The target is a PIN family toxin from a toxin-antitoxin system of Pseudomonadota, possibly a single domain of the full protein. The site is a mostly helical surface, edged by loops, where hydrophobic side chains lie beside glutamates.

Target sequence: MKVFLDTNVLVSALTTRGLCTELFEAVLQAHDLLISESVIVELERILPEKMGQPKTITKNFVALLRTEAQLVSGTAPFPSLPDADDEPIVASAIAGQAQVFVTGDKALLELQRVEHLAMISPRQFWEMCITNRYL

Starting nanobody: EVQVVESGGGLVQPGGSLRLSCAASGFTLSDFLVIMGWYRQAPGNQHERVAIIFSGGSTYYPDSVKGRFTISRDNAKNTGYLQMNSLKSEDTAVYYCAARSLLISAEPYWGQGTQVTVSS

Structure prediction before any mutation:
């Protein structure tokens, strides 16, 4: 399935050893990862500065993402969302024909769906993988 | 050099058990973002994934083996395992260990396989 991962899901995947780490591993094993260039730019800023990751680890993670993911970009008009900063990212997922958008953002999760794009939590996605044998 | 090597295959009767081993060298199975799995291939078929253990310890099994097969790893021995119980004739295949270190390599490291034959 085509899966778009939000920046904070990817930050958690690299910086913790929890659900987002295993979810990221599952996406790479059995799904098509979609991200936008803005996600990569944001990761390159956040990981070393806020999370204290060495620049070499950040570089290797970005290189992994550029190799494994399909980079997608949306154009205006953007969907109208509770946070305008989310509109370009969600538009990119829609333009890339993502089936699911994985996020911890409660405001996006409350929408449940934007056009054909399902807004789901990391736990919901993980349970879908296990139940539907998408691994 | 980086490699995984399977062992523990053999001939077993239906209803029997086997334990496969996957010895890793040149990398650490317990490292961050390392996934290990067991795959099998019968003649004329594609590879079937039969078990995964994720870096956090969560496991996945397809219905064909769920409840009968158990994947594990022993970090001290740098070795993964597949415990196979209640074996059936349809479990006859070459079994492969595969490991992927996501921060080091885009491609999995595959073993050469070990034969499991379930026959009366």
């Amino acid at each position: 399935m085509k899966v778009f991962l939000d920046t904070n899901v990817l930050v958690s995947a690299l910086t913790t050893r929890g659900l987002c780490t295993e979810l990221f591993e599952a996406v790479l094993q059995a799904h098509d990862l979609l991200i936008s260039e803005s996600v990569i730019v944001e990761l390159e800023r956040i990981l070393p500065e806020k999370m204290g990751q060495p620049k070499t680890i950040t570089k290797n993670f970005v290189a992994l993402l550029r190799t494994e993911a399909q980079l997608v970009s949306g154009t205006a008009p953007f969907p109208s969302l509770p946070d305008a900063d989310d509109e370009p990212i969600v538009a990119s997922a829609i333009a890339g024909q993502a089936q699911v958008f994985v996020t911890g953002d409660k405001a996006l999760l409350e929408l449940q769906r934007v056009e054909h794009l399902a807004m789901i939590s990391p736990r919901q996605f993980w349970e879908m993988c296990i139940t539907n044998r998408y691994l | 050099e980086v490699q995984v090597v399977e062992s523990g295959g053999g001939l077993v009767q239906p209803g029997g058990s086997l334990r496969l081993s996957c010895a890793a060298s040149g990398f650490t199975l317990s490292d961050f973002l390392v996934i290990m799995g067991w795959y099998r291939q019968a003649p004329g078929n594609q590879h079937e994934r039969v078990a995964i253990i994720f870096s956090g310890g969560s496991t996945y099994y397809p219905d064909s083996v769920k409840g009968r097969f158990t994947i594990s790893r022993d970090n001290a021995k740098n070795t993964g395992y597949l415990q196979m119980n209640s074996l059936k004739s349809e479990d006859t295949a070459v079994y492969y260990c595969a490991a992927r270190s996501l921060l080091i390599s885009a491609e999995p490291y595959w073993g050469q396989g070990t034969q499991v034959t379930v026959s009366s």

Numbering runs sequentially along each chain, not by an antibody scheme. At the start, the binder's CDR1 lies along the target from L14 to Q29, CDR2 covers the area around E22, E25 and W126, and CDR3 reaches L28, F61 and E68. All structures and effects on binding are computational predictions, not measurements. Each step mutates the reference, meaning the best design so far.

The first step is L103->V in CDR3, and predicted affinity is far lower. The leucine rests against target F61, whereas the valine variant cannot be placed reliably. Valine is also hydrophobic but shorter, so reach probably matters here.

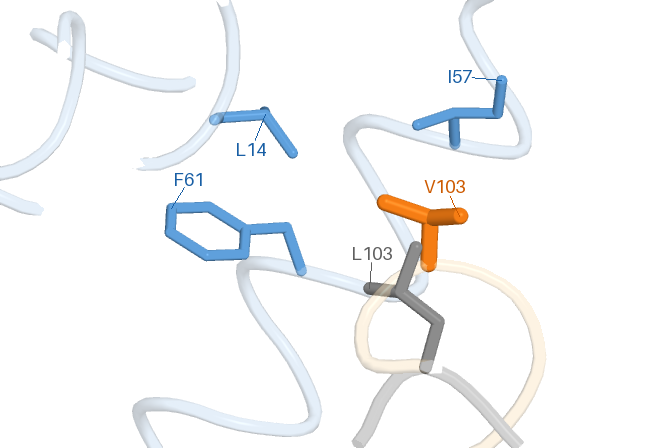
L103->V beside target L14, I57 and F61, with the old side chain gray, the new one orange and target residues blue. In every panel, a dashed line is a polar contact in that particular model; the description keeps to bonds found in a majority of the models.

With S55->K + R100->S, the modelled interaction gets much weaker. In CDR2, S55 hydrogen bonds to target E25 through both backbone and side chain, while R100 in CDR3 forms a salt bridge with target E68. The variant has no dependable binding mode, and the two effects cannot be separated.

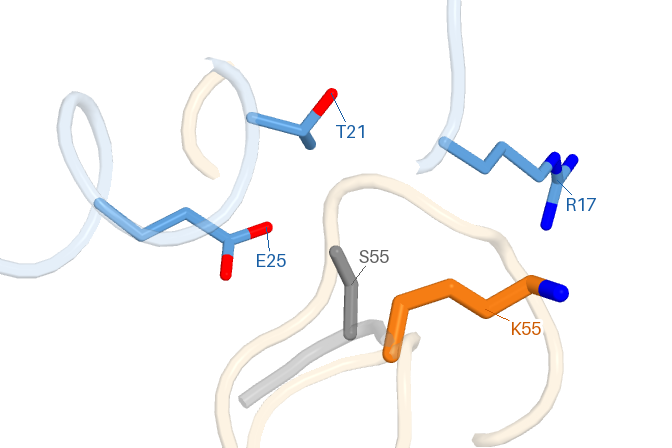
S55->K near target R17, T21 and E25, with the variant laid onto the earlier design's pose.

G56->T in CDR2 is expected to reduce affinity sharply. The glycine backbone hydrogen bonds to target E22, and with threonine the docking becomes uncertain. A branched side chain may crowd this close approach or disfavor the loop shape that allows it.

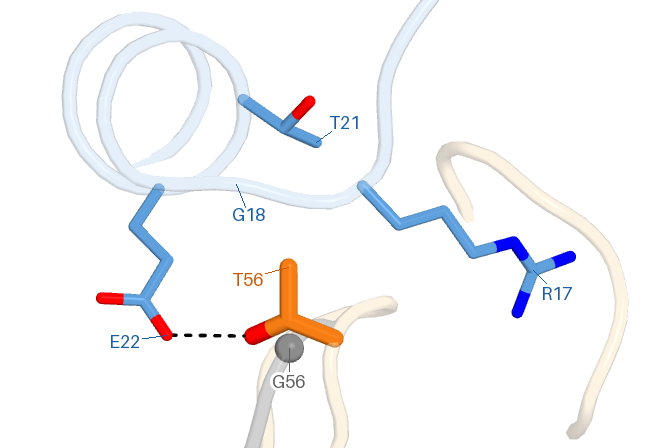
G56->T with target R17, G18, T21 and E22.

L102->E in CDR3 is expected to give a much weaker binder. Leucine lies against target L28, and no convincing complex emerges with glutamate. A likely cause is the cost of moving a charge out of water and onto a hydrophobic patch.

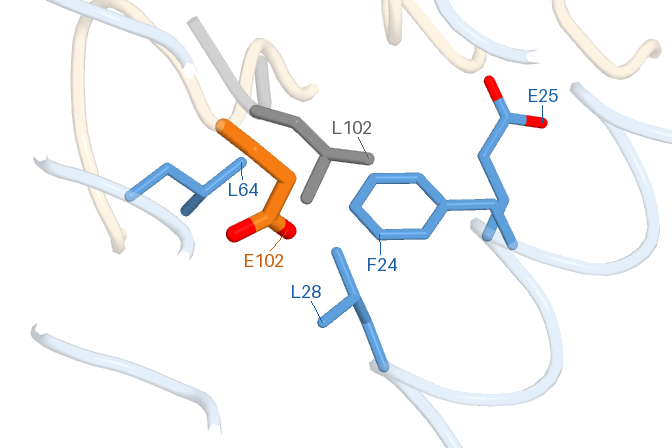
L102->E next to target F24, E25, L28 and L64.

For S55->D, predicted affinity is far lower. The serine hydroxyl can donate a hydrogen bond to target E25, but a charged aspartate side chain cannot and would tend to repel it. This remains an inference, since the variant's position is unresolved.

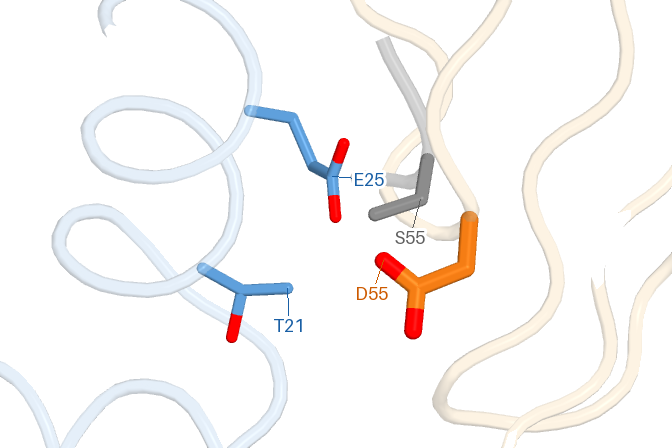
S55->D beside target T21 and E25.

F32->Y in CDR1 leaves predicted affinity about the same. Phenylalanine sits against target L14, T16, R17 and T21. Tyrosine keeps most of that packing and adds hydrogen bonds to the target backbone from A13 to T16, while binder L102 picks up target L64. The new bonds may only repay the cost of removing water from the hydroxyl. The starting design remains the reference.

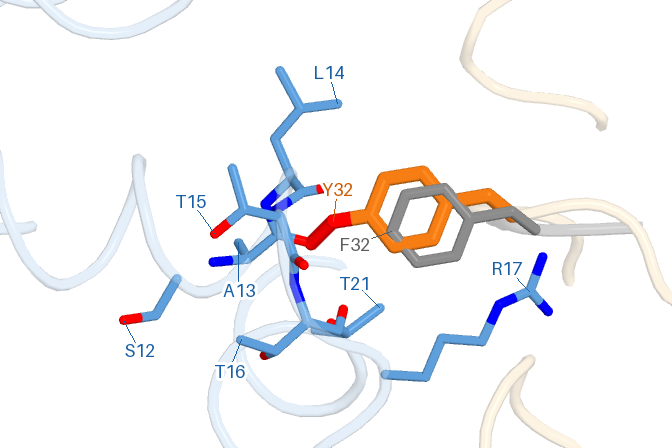
F32->Y with the target stretch from S12 to R17, and T21.

Y60->I + R100->L makes the modelled interaction much weaker. In the reference, Y60 of CDR2 leans on target L135 and R100 pairs with target E68. The variant settles into no clear pose. Losing the ring, the charge or both could be responsible.

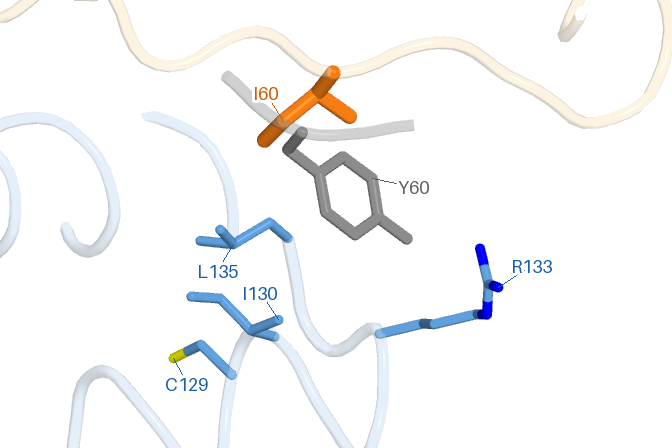
Y60->I near target C129, I130, R133 and L135.

S30->G in CDR1 is expected to enhance affinity. Serine only grazes target R17, whereas the glycine backbone hydrogen bonds to it. The gain seems to come from backbone positioning, perhaps because the loop sits differently without serine. This variant becomes the reference.

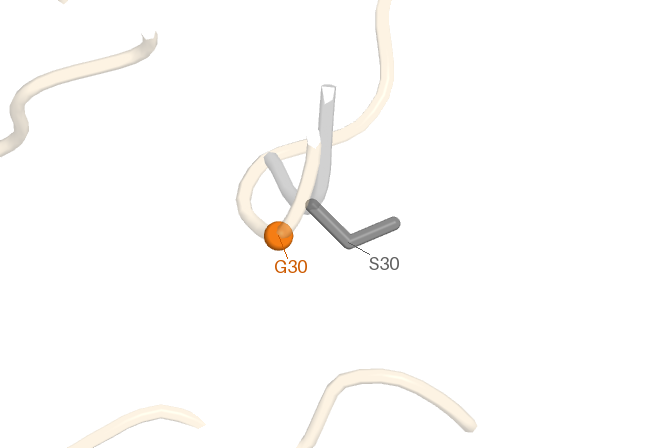
S30->G, with no target residue close enough to be drawn.

After D31->A in CDR1, predicted affinity is lower. Aspartate makes marginal contact with target R17, and alanine has no lasting target contact, although binder L102 gains packing against target L64. Opposite charges attract without touching closely, which may explain the value of D31. The aspartate stays.

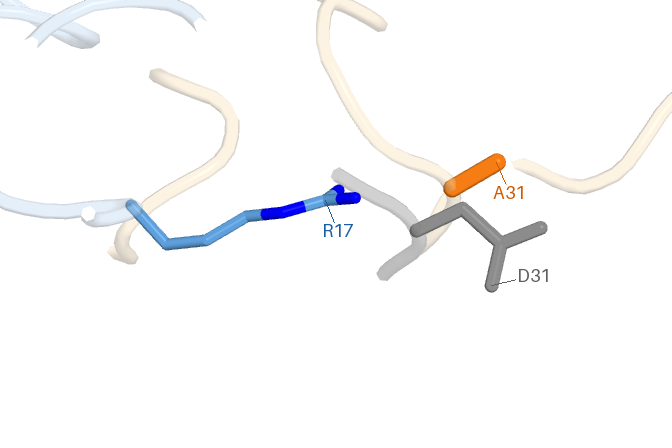
D31->A beside target R17.

F54->N in CDR2 is expected to reduce affinity greatly. The ring spans target E22, E25, A26 and W126, and the asparagine variant has no trustworthy placement. A small polar amide presumably cannot cover this broad surface, which includes the nonpolar stems of the glutamates.

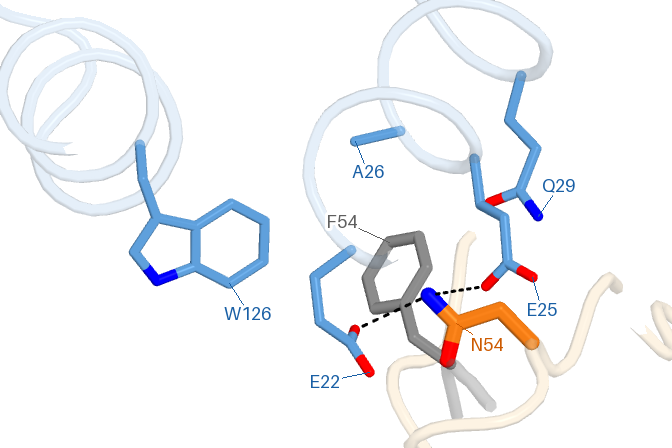
F54->N among target E22, E25, A26, Q29 and W126.

With I52->H in CDR2, the modelled interaction gets far weaker. Isoleucine only brushes target Q29, and the variant's pose is uncertain, so the contacts do not explain so large a loss. Possibly I52 supports the shape of its own loop.

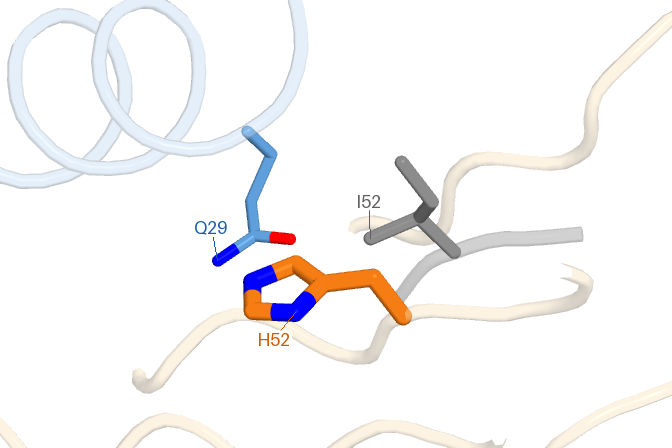
I52->H next to target Q29.

G30->Q + F32->I in CDR1 is expected to give a much stronger binder. Q30 keeps the backbone hydrogen bond to target R17, so that bond does not require glycine. I32 still meets target L14, R17 and T21 but gives up T16. Relative to the reference, binder L33 gains packing against target F24 and F61, and framework R49 gains a hydrogen bond to the backbone of target L135. The smaller residue at 32 may let the loop seat more closely, but neither mutation is tested alone. Both pass into the new reference.

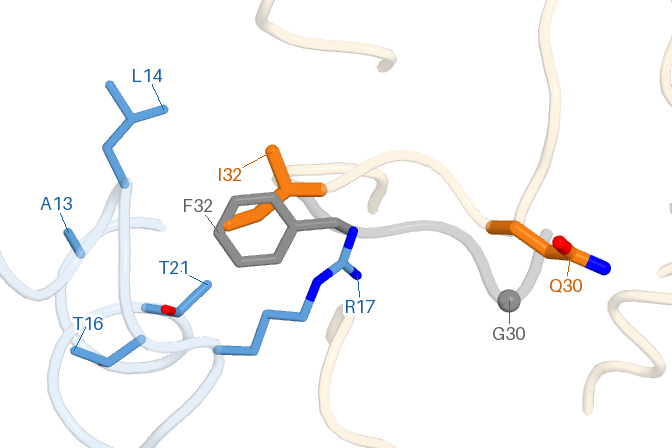
G30->Q + F32->I with target A13, L14, T16, R17 and T21.

For L33->W + G56->A, predicted affinity is much lower. L33 in CDR1 fits against target F24, E25 and F61, and the G56 backbone bonds to target E22. The variant cannot be docked with confidence. Both mutations add bulk where space is probably tight, though either could account for the loss.

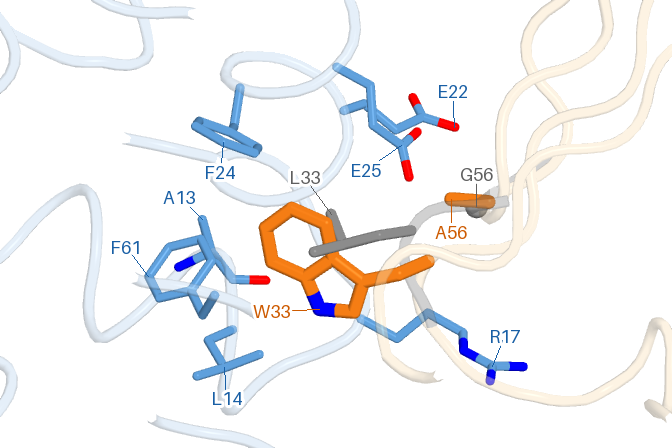
L33->W + G56->A amid target residues including E22, F24, E25 and F61.

L102->Y makes the modelled interaction stronger. Tyrosine preserves the leucine's packing against target L28 and L64 and adds a hydrogen bond to target Q29. Meanwhile binder R100 loses its own bond to Q29, and binder A106 loses contact with target E68. Unlike glutamate, tyrosine offers a large nonpolar face with an uncharged polar tip, which plausibly suits a hydrophobic patch with a polar rim. The reference now carries Y102.

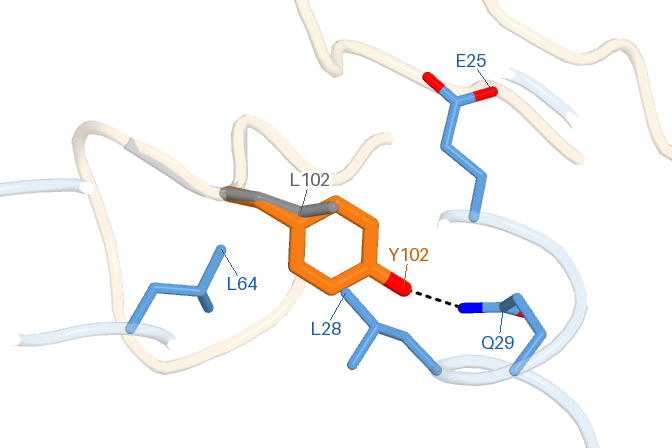
L102->Y beside target E25, L28, Q29 and L64.

R100->Y + Y102->N is expected to reduce affinity steeply. It removes both the charge that pairs with target E68 and the tyrosine that covers target L28 and L64 and bonds to Q29. No reliable complex results. Both losses are plausible causes, and their shares are unknown.

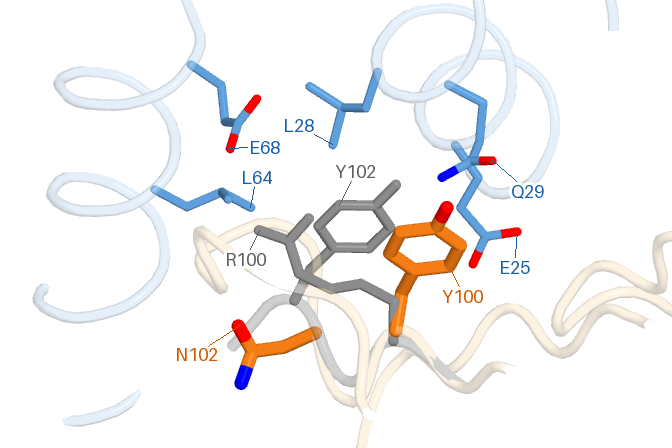
R100->Y + Y102->N near target E25, L28, Q29, L64 and E68, with the variant laid onto the earlier design's pose.

With I35->K + Y60->W, predicted affinity is far lower. In CDR1, I35 touches target E25 and Q29, while lysine keeps E25 and trades Q29 for L135. Y60 lies against target R133 and L135, but tryptophan finds no steady partner. Elsewhere, binder I32, L33 and I52 lose target T21, E25 and Q29, respectively, as binder Y39, F54 and Y102 gain target L135, R133 and E25. This suggests a shift into a poorer fit, attributable to neither mutation alone.

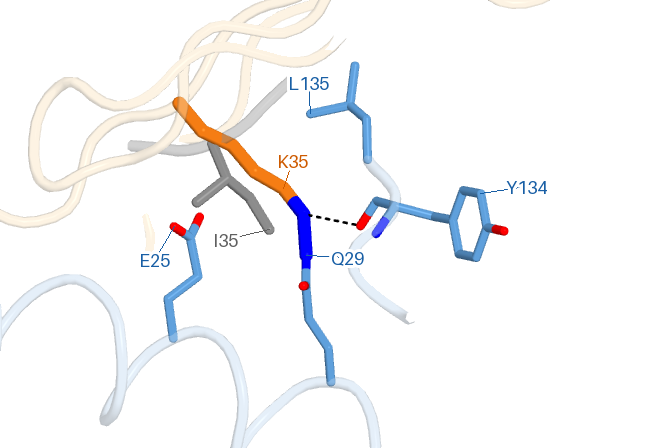
I35->K with target E25, Q29, Y134 and L135.

L103->E is expected to give a far weaker binder. A charge replaces the leucine that meets target F61, and the binding mode becomes unclear. Together with the valine result, this suggests that the position needs both hydrophobicity and length.

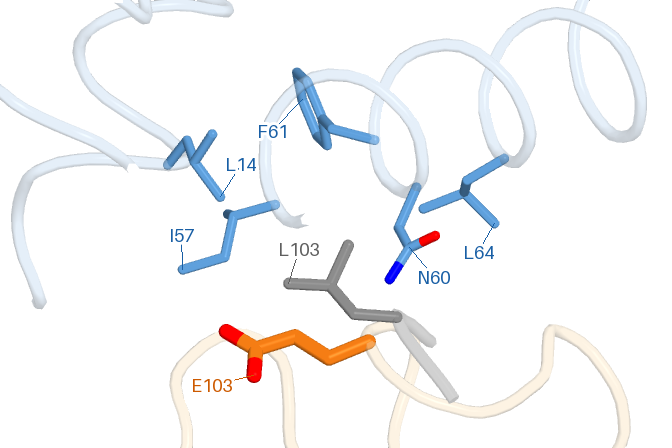
L103->E near target L14, I57, N60, F61 and L64.

The best design overall is the start with S30->Q + F32->I + L102->Y, and its predicted affinity is far higher than that of the starting nanobody. Its interface is modelled with confidence and includes a salt bridge from framework D63 to target R133.

Final sequence: EVQVVESGGGLVQPGGSLRLSCAASGFTLQDILVIMGWYRQAPGNQHERVAIIFSGGSTYYPDSVKGRFTISRDNAKNTGYLQMNSLKSEDTAVYYCAARSYLISAEPYWGQGTQVTVSS

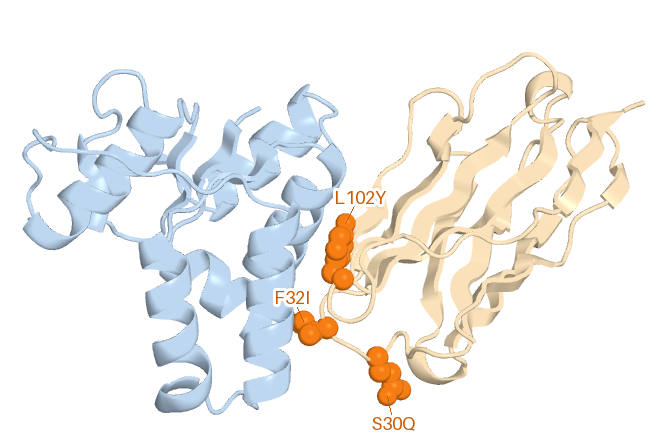
The whole final complex, with the target pale blue, the binder pale orange and side chains that differ from the start as orange spheres.

For this target, the predictions favor well-fitted hydrophobic side chains surrounded by polar partners for its charged residues. In CDR1, that means I32 together with Q30, whose backbone bonds to target R17, an acidic residue at 31, and aliphatic residues at 33 and 35. In CDR2, they favor keeping I52, an aromatic ring at 54 against target W126, and Y60 beside target L135, with small serines and glycines at 55 to 58 bonding to target E22 and E25. In CDR3, they favor tyrosine at 102 across target L28, L64 and Q29, leucine at 103 against target F61, and arginine at 100 facing target E68. The case for binder positions 33, 35, 60 and 100 is less direct, because they change only in pairs.

The predictions disfavor negative charge at 55, 102 or 103, extra bulk at 56, histidine at 52, a small polar residue at 54 and a shorter side chain at 103. They also suggest that extra hydrogen bonds are no guarantee of a gain: tyrosine adds them at both 32 and 102, yet predicted affinity rises only at 102.